The target is a NUDIX hydrolase from a Candidatus Saccharibacteria bacterium.

Target sequence: MSEMVQLVDEDGNFQRAVERDEVDEYPDLHMVIVELVLMNSVGEFLYHERHPSKSEAGKIDHVCGAVREGETPEEAARREALEEVELEVGELKEVARGVNEYGRYRMLFVGEFDQVPTLSPTNEEASYVAKATLDELQAIQTAGQLFVNSFFSSIDQAVSI

Starting minibinder sequence: SMLEEIYDALIAEHKQIVKRIDELEGSGRAEEYAGEIARLRERKGEVNFEIIAIVRAMKEAAQ

Here is the predicted structure of the unmutated complex.
Amino acid sequence: MSEMVQLVDEDGNFQRAVERDEVDEYPDLHMVIVELVLMNSVGEFLYHERHPSKSEAGKIDHVCGAVREGETPEEAARREALEEVELEVGELKEVARGVNEYGRYRMLFVGEFDQVPTLSPTNEEASYVAKATLDELQAIQTAGQLFVNSFFSSIDQAVSI
Amino acid sequence: SMLEEIYDALIAEHKQIVKRIDELEGSGRAEEYAGEIARLRERKGEVNFEIIAIVRAMKEAAQ
Repeated sequence: MSEMVQLVDEDGNFQRAVERDEVDEYPDLHMVIVELVLMNSVGEFLYHERHPSKSEAGKIDHVCGAVREGETPEEAARREALEEVELEVGELKEVARGVNEYGRYRMLFVGEFDQVPTLSPTNEEASYVAKATLDELQAIQTAGQLFVNSFFSSIDQAVSI
Repeated sequence: SMLEEIYDALIAEHKQIVKRIDELEGSGRAEEYAGEIARLRERKGEVNFEIIAIVRAMKEAAQ
């Protein structure tokens, strides 16, 4: 059974909920996604490598996912943090929203983490979770590690608040 | 210096791993190579951690 996700117009106004595999049937509407940048007091960012079973497998990403029918974007961010990186997050702050380059209505949240979780062996969202500073992440990018397209720009938005 | 040599070697290894994964996934026979791809992804993650550690060491040595 495909999950039910929310579609909005360009301005973020709710229009309908559809099964995720039906999203492309509504080219003028935008699936709502959340992205959550997690950072600590010493300038490190939590990141994970996307599991081989997922699209964009092997790329480094922030917590990210679609907003389901019946949940708020903040609730989706909390659920995705728990599912993807097995982290129960505290206070979240929304710092940006709008249609992104892929046609999704993306809402960016910032939160804090204290310790890097140890993932259960059954986790099928992430191959591993880790932390690094921006300079360190840029170094593995130079080595050829691929990141999702928004990874660094989301960090820039998160630290500018 | 020793740290720069280690760094350069890790960068080279990382690039070779990425290239090999791309070759295997693009072969049309990715399922036959699933075990090798999994080992390569695991090693790639280890190399990332080593690169991060070397960057920290080089930064500390420069101070």

All structures and effects below were computed by a structure prediction model, and real binding may differ.

The first variant, F49D, was predicted to weaken binding, leaving the starting design as the current lead. On the binder's second helix, F49 had packed against target Y128 and A130, whereas aspartate made no lasting contact. A negative charge was probably a poor match for this largely nonpolar patch. Binder I52 also lost contact with target I140.

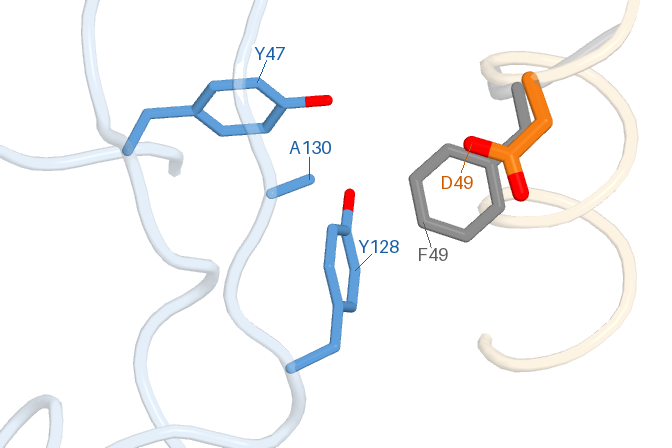
F49D beside target Y47, Y128 and A130, with the old side chain in gray, the new one in orange and target residues in blue. These views use one predicted model apiece and draw its polar contacts as dashes; only those that persist from model to model count as bonds in the text.

Combining F49M with R56H also weakened predicted binding. Methionine kept the packing on target Y128 and A130, but histidine only grazed target E136, where R56 had formed salt bridges with target E44 and E136. The shorter, mostly neutral side chain may have been responsible, although binder I52 also shifted from target I140 toward A132.

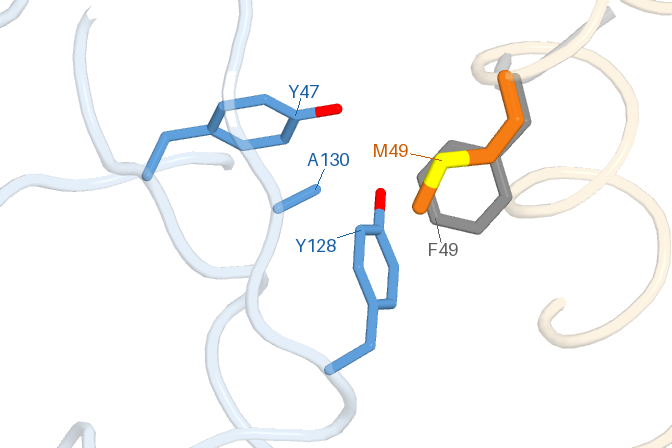
F49M beside target Y47, Y128 and A130.

D8E together with G45H was predicted to strengthen binding, and this variant became the current lead. Position 8, on the first helix, had no steady target contact with either residue. On the second helix, G45 had scarcely reached target Y128, while histidine packed against Y128 and target E49 and hydrogen-bonded to the latter. Filling this space with a polar ring was the likelier source of the gain, though G45H was not tested alone.

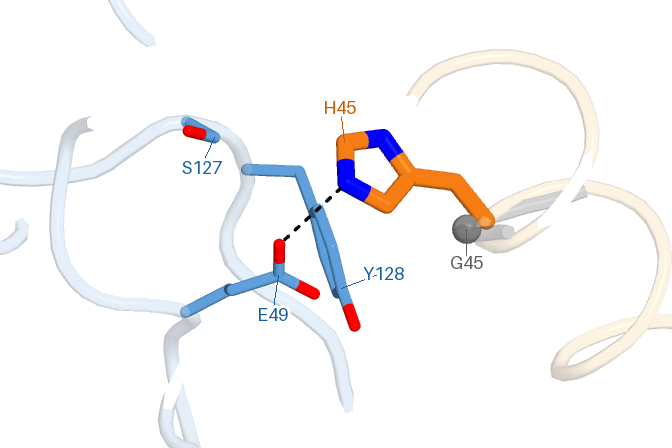
G45H beside target E49, S127 and Y128.

The next variant carried K44N, I52L and R56K and was predicted to weaken binding greatly. The original residues, all on the second helix, had engaged target E49 and Q145 (K44), E136 and I140 (I52), and E44 and E136 (R56). The altered binder could not be placed reliably, so no particular contact could be blamed.

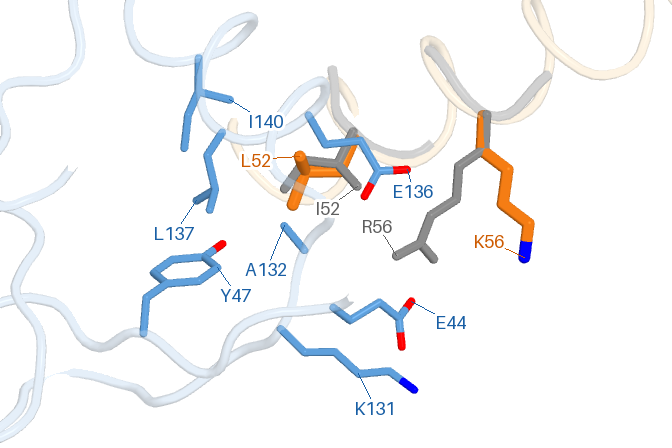
I52L and R56K with target E44, Y47, K131, A132, E136, L137 and I140.

On its own, I52L weakened predicted binding, though less severely. Leucine kept the contacts with target E136 and I140 and added A132, but neighboring binder I51 lost its packing on target A139. The two isomers branch at different carbons, and that difference in shape may have altered how the helix sat.

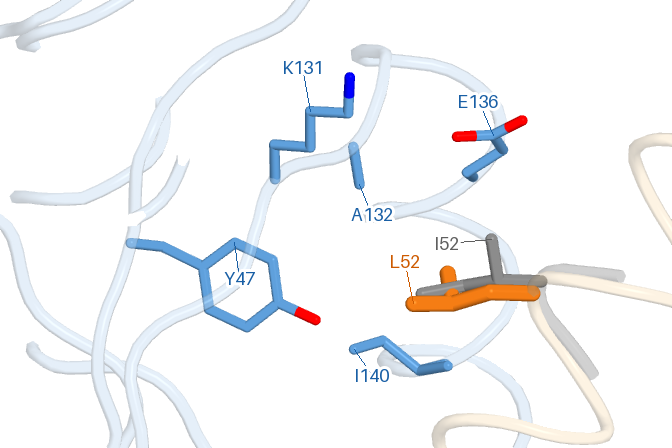
I52L beside target Y47, K131, A132, E136 and I140.

H14I, K44N and N48L together left predicted binding about the same, and the current lead was retained. On the first helix, I14 touched only target G144, giving up histidine's packing on A143 and Q145 and its hydrogen bond to the A143 backbone. N44 kept a hydrogen bond to target Q145 but lost the salt bridge to target E49. L48 still packed on target I140 and replaced a hydrogen bond to Q145 with packing. Elsewhere, binder V18 gained contact with target L146 and I51 lost target A139. New nonpolar contacts may have offset the losses.

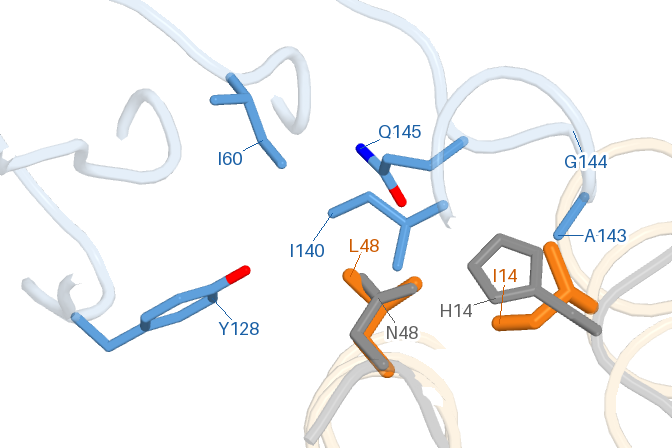
H14I and N48L with target I60, Y128, I140, A143, G144 and Q145.

K44V likewise made little difference to predicted binding and was not adopted. Valine barely reached target Q145 and could form neither lysine's hydrogen bond to it nor the salt bridge to target E49. These interactions apparently contributed little, as can happen when polar groups interact equally well with water.

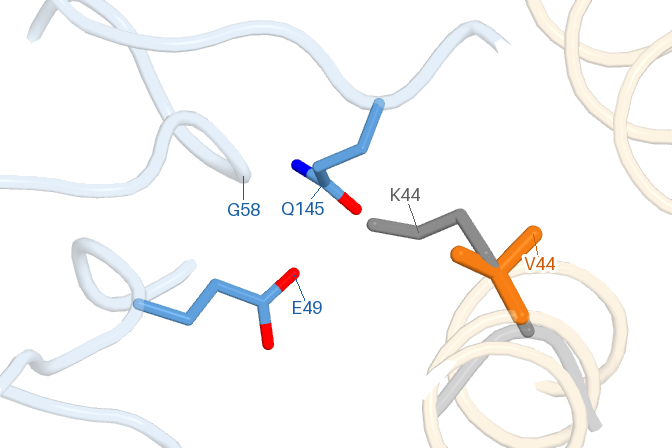
K44V beside target E49, G58 and Q145.

A large weakening of binding was predicted for I51A with K59R. I51 had packed on A139 and I140 of a target helix, and alanine only brushed I140. Near the end of the binder's second helix, arginine formed a salt bridge with target E136 in place of lysine's with D135. Either lost hydrophobic bulk or the change of partner could have contributed.

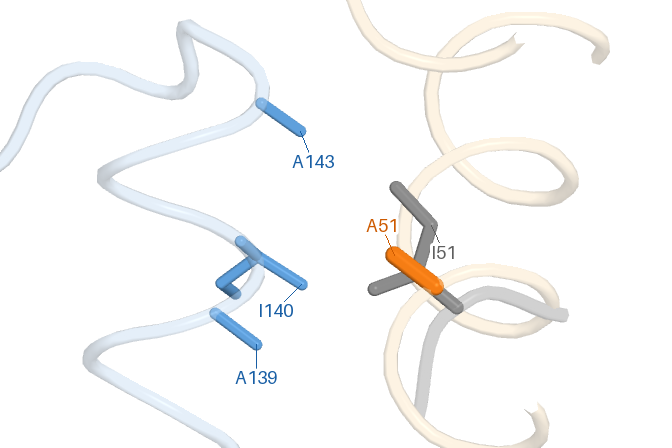
I51A beside target A139, I140 and A143.

R41K with N48D was predicted to weaken binding. Lysine lost arginine's packing against target P52, while aspartate stayed on target I140 but no longer hydrogen-bonded to Q145. Unlike asparagine, aspartate cannot donate a side-chain hydrogen bond, and its charge may have been costly beside a hydrophobic residue.

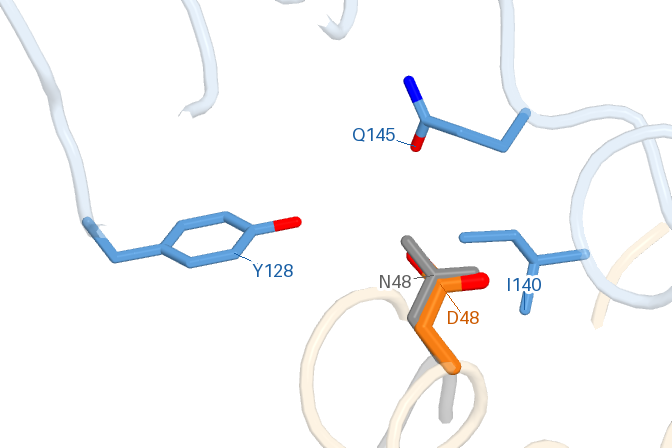
N48D beside target Y128, I140 and Q145.

Predicted binding was essentially unchanged by F49I, which was not carried forward. Isoleucine lost phenylalanine's packing on target Y128, and binder H45 lost its packing and hydrogen bond with target E49. Neither contact therefore seemed essential, suggesting that the earlier F49D result involved more than removal of the ring.

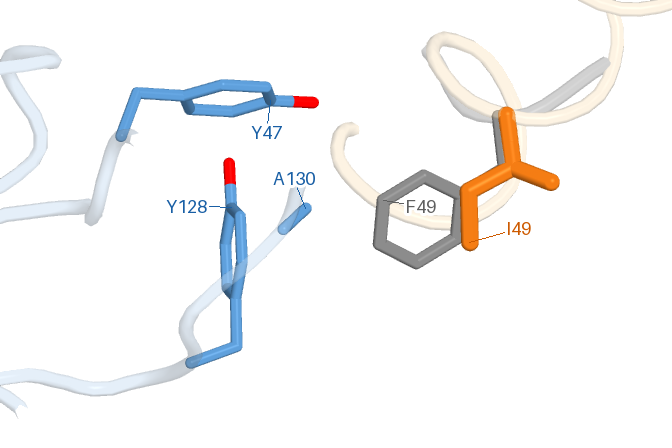
F49I beside target Y47, Y128 and A130.

The combination of V18S, F49R and R56Y sharply weakened predicted binding. Serine, like valine, only grazed target G144. R49 lost the packing on target Y128, and Y56 lost the salt bridges to target E44 and E136. Binder K44 and H45 also lost their polar interactions, pointing to a disturbance along much of the second helix that could not be assigned to one substitution.

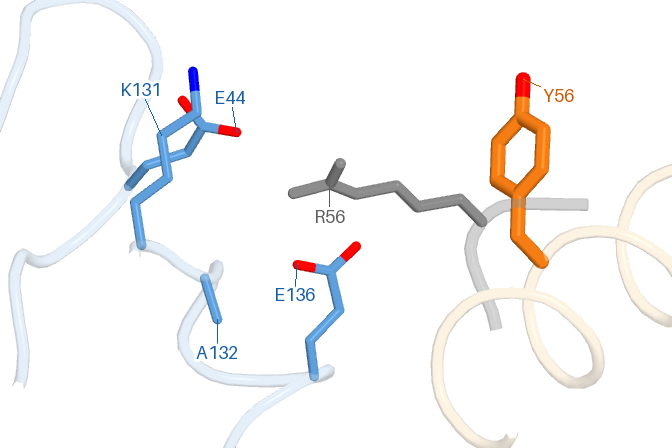
R56Y beside target E44, K131, A132 and E136.

Weaker binding was also predicted for I51V with V55I. The smaller V51 still packed on target A139 and I140, while the larger I55 contacted A139 instead of E136. Moving bulk one turn along the helix may have worsened the fit, but the contacts gave no clear explanation.

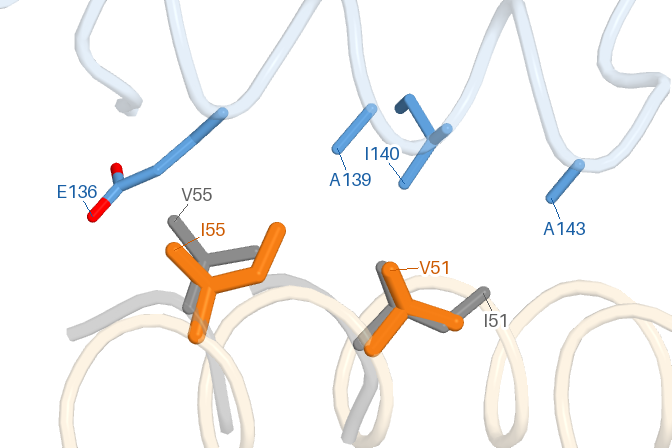
I51V and V55I with target E136, A139, I140 and A143.

G26A, H45G and F49L together were predicted to weaken binding. Position 26 had no steady target contact before or after. Glycine gave up histidine's hydrogen bond and packing, barely reaching target E49 and Y128, and L49 left Y128 for faint contacts with target Y47 and A130. The result was consistent with a benefit from histidine at position 45, without isolating it.

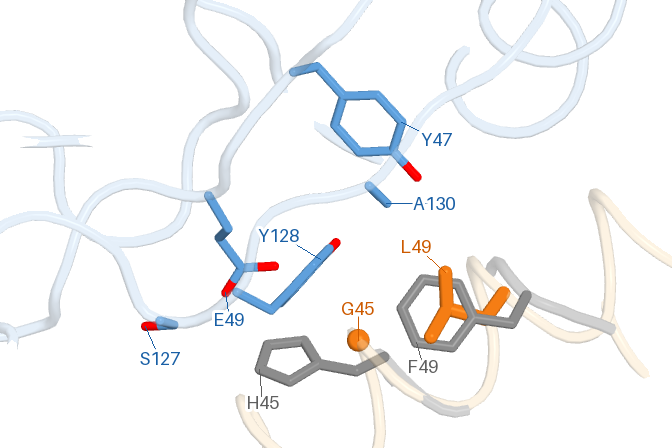
H45G and F49L with target Y47, E49, S127, Y128 and A130.

Y7F had no appreciable effect on predicted binding, so the current lead stood. On the first helix, tyrosine had only skimmed target A139, and phenylalanine made no steady contact. The hydroxyl group appeared to matter little at this edge of the interface.

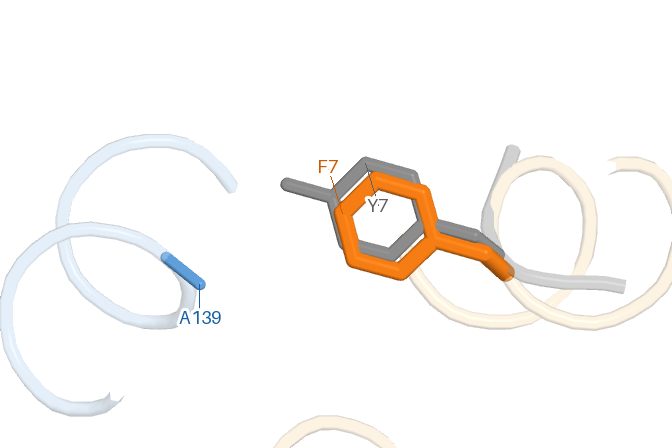
Y7F beside target A139.

I52W was predicted to strengthen binding and became the current lead. Tryptophan kept the packing on target E136 and I140, extended it to A132, and hydrogen-bonded to the E136 backbone. Leucine had also reached A132 without benefit, so the broad indole ring and its NH donor probably made the difference. The gain came despite lost contacts between binder H14 and target G144, N48 and target Q145, and F49 and target Y128.

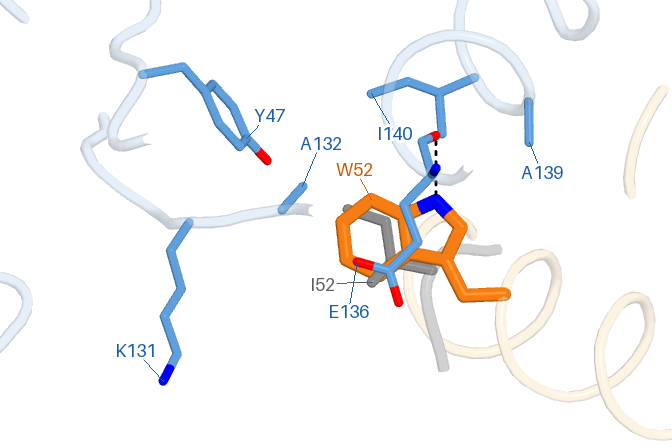
I52W beside target Y47, K131, A132, E136, A139 and I140.

Adding V18L, E25K and R41A strengthened predicted binding further, and all three substitutions entered the current lead. The longer leucine packed against G144 in a target loop that valine had hardly touched. E25 and R41 had only brushed target P52, and their replacements made no steady contact. Leucine's reach offered the most direct explanation, although the charge changes could also have helped.

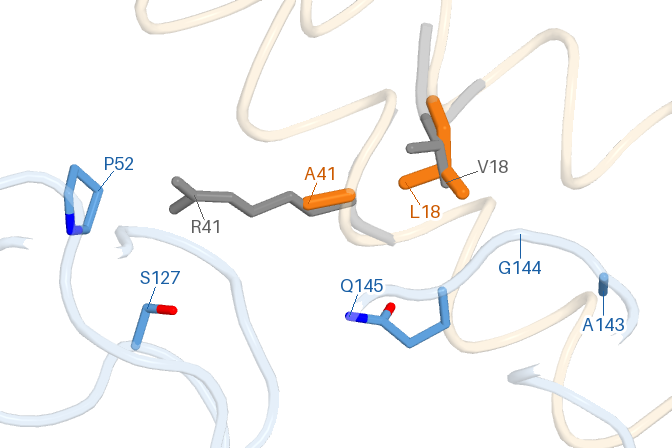
V18L and R41A with target P52, S127, A143, G144 and Q145.

A variant with Y7F, Y33F and W52I was predicted to weaken binding. Position 7 remained marginal, grazing target A139 instead of T142, and position 33 had no steady contact. Isoleucine lost the packing on target A132 and the hydrogen bond to the E136 backbone. Binder N48, F49 and I51 regained contacts with target Q145, Y128 and A139, respectively, but these did not compensate, supporting the value of tryptophan.

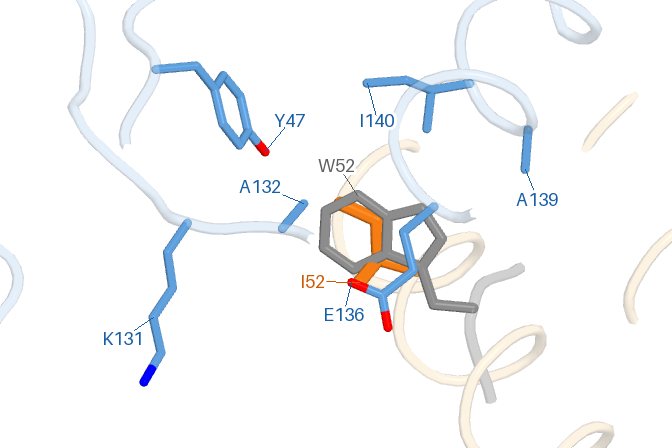
W52I beside target Y47, K131, A132, E136, A139 and I140.

L18S with R56K weakened predicted binding drastically, and no reliable bound arrangement emerged. Serine removed the nonpolar side chain that had packed on target G144. Lysine preserved the charge of R56, which by then barely touched target E136. Both variants that could not be placed contained R56K, but both serine substitutions at position 18 also accompanied large losses, so the cause remained unresolved.

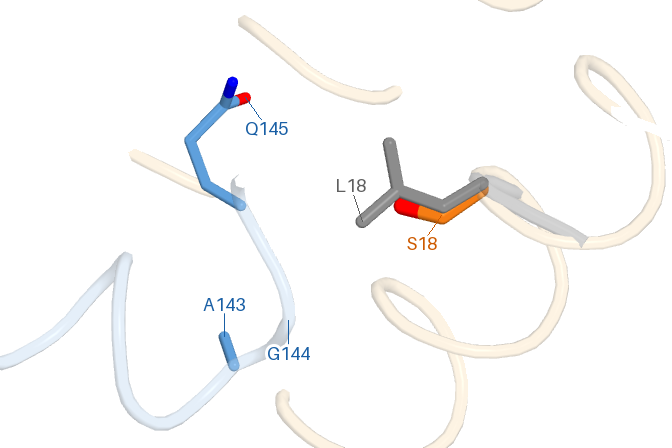
L18S, laid onto the earlier design's pose, beside target A143, G144 and Q145.

The best design thus carried D8E, V18L, E25K, R41A, G45H and I52W. It was predicted to bind far more strongly than the starting design, with a confidently modelled interface.

Final sequence: SMLEEIYEALIAEHKQILKRIDELKGSGRAEEYAGEIARLAERKHEVNFEIWAIVRAMKEAAQ

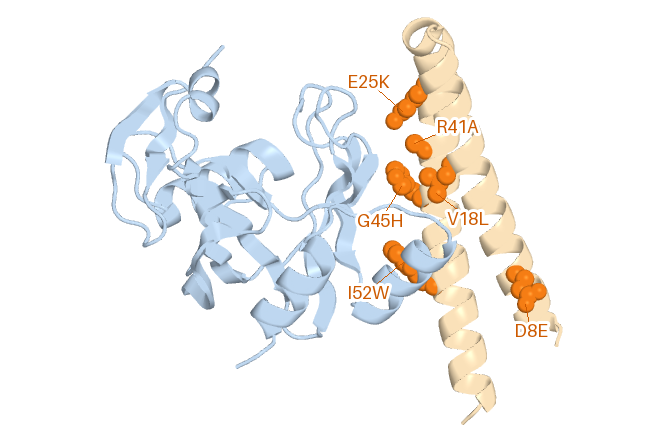
The whole final complex, with the target in pale blue, the binder in pale orange and side chains that differ from the start as orange spheres.

The predictions favored a binder that covered the target's E136–A143 helix and the loop after it. The clearest preference was for tryptophan at binder position 52, packing on target A132, E136 and I140 and donating a backbone hydrogen bond. With less certainty, they favored histidine at 45 against target E49 and Y128, and leucine at 18 against G144. Binder I11, H14 and K15 covered target A143, the uncharged N48 lay on I140, and K59 paired with D135. K44 bridged to target E49 but was replaceable, and position 49 accepted either phenylalanine or isoleucine.

The predictions disfavored aspartate at binder position 49 and leucine at 52. Judging only from combined substitutions, they also argued against serine at 18, aspartate at 48, a smaller residue at 51 and replacement of R56. Overall, they favored side chains that filled space against the target's helix, strands and loop, with polar groups placed where a partner was within reach.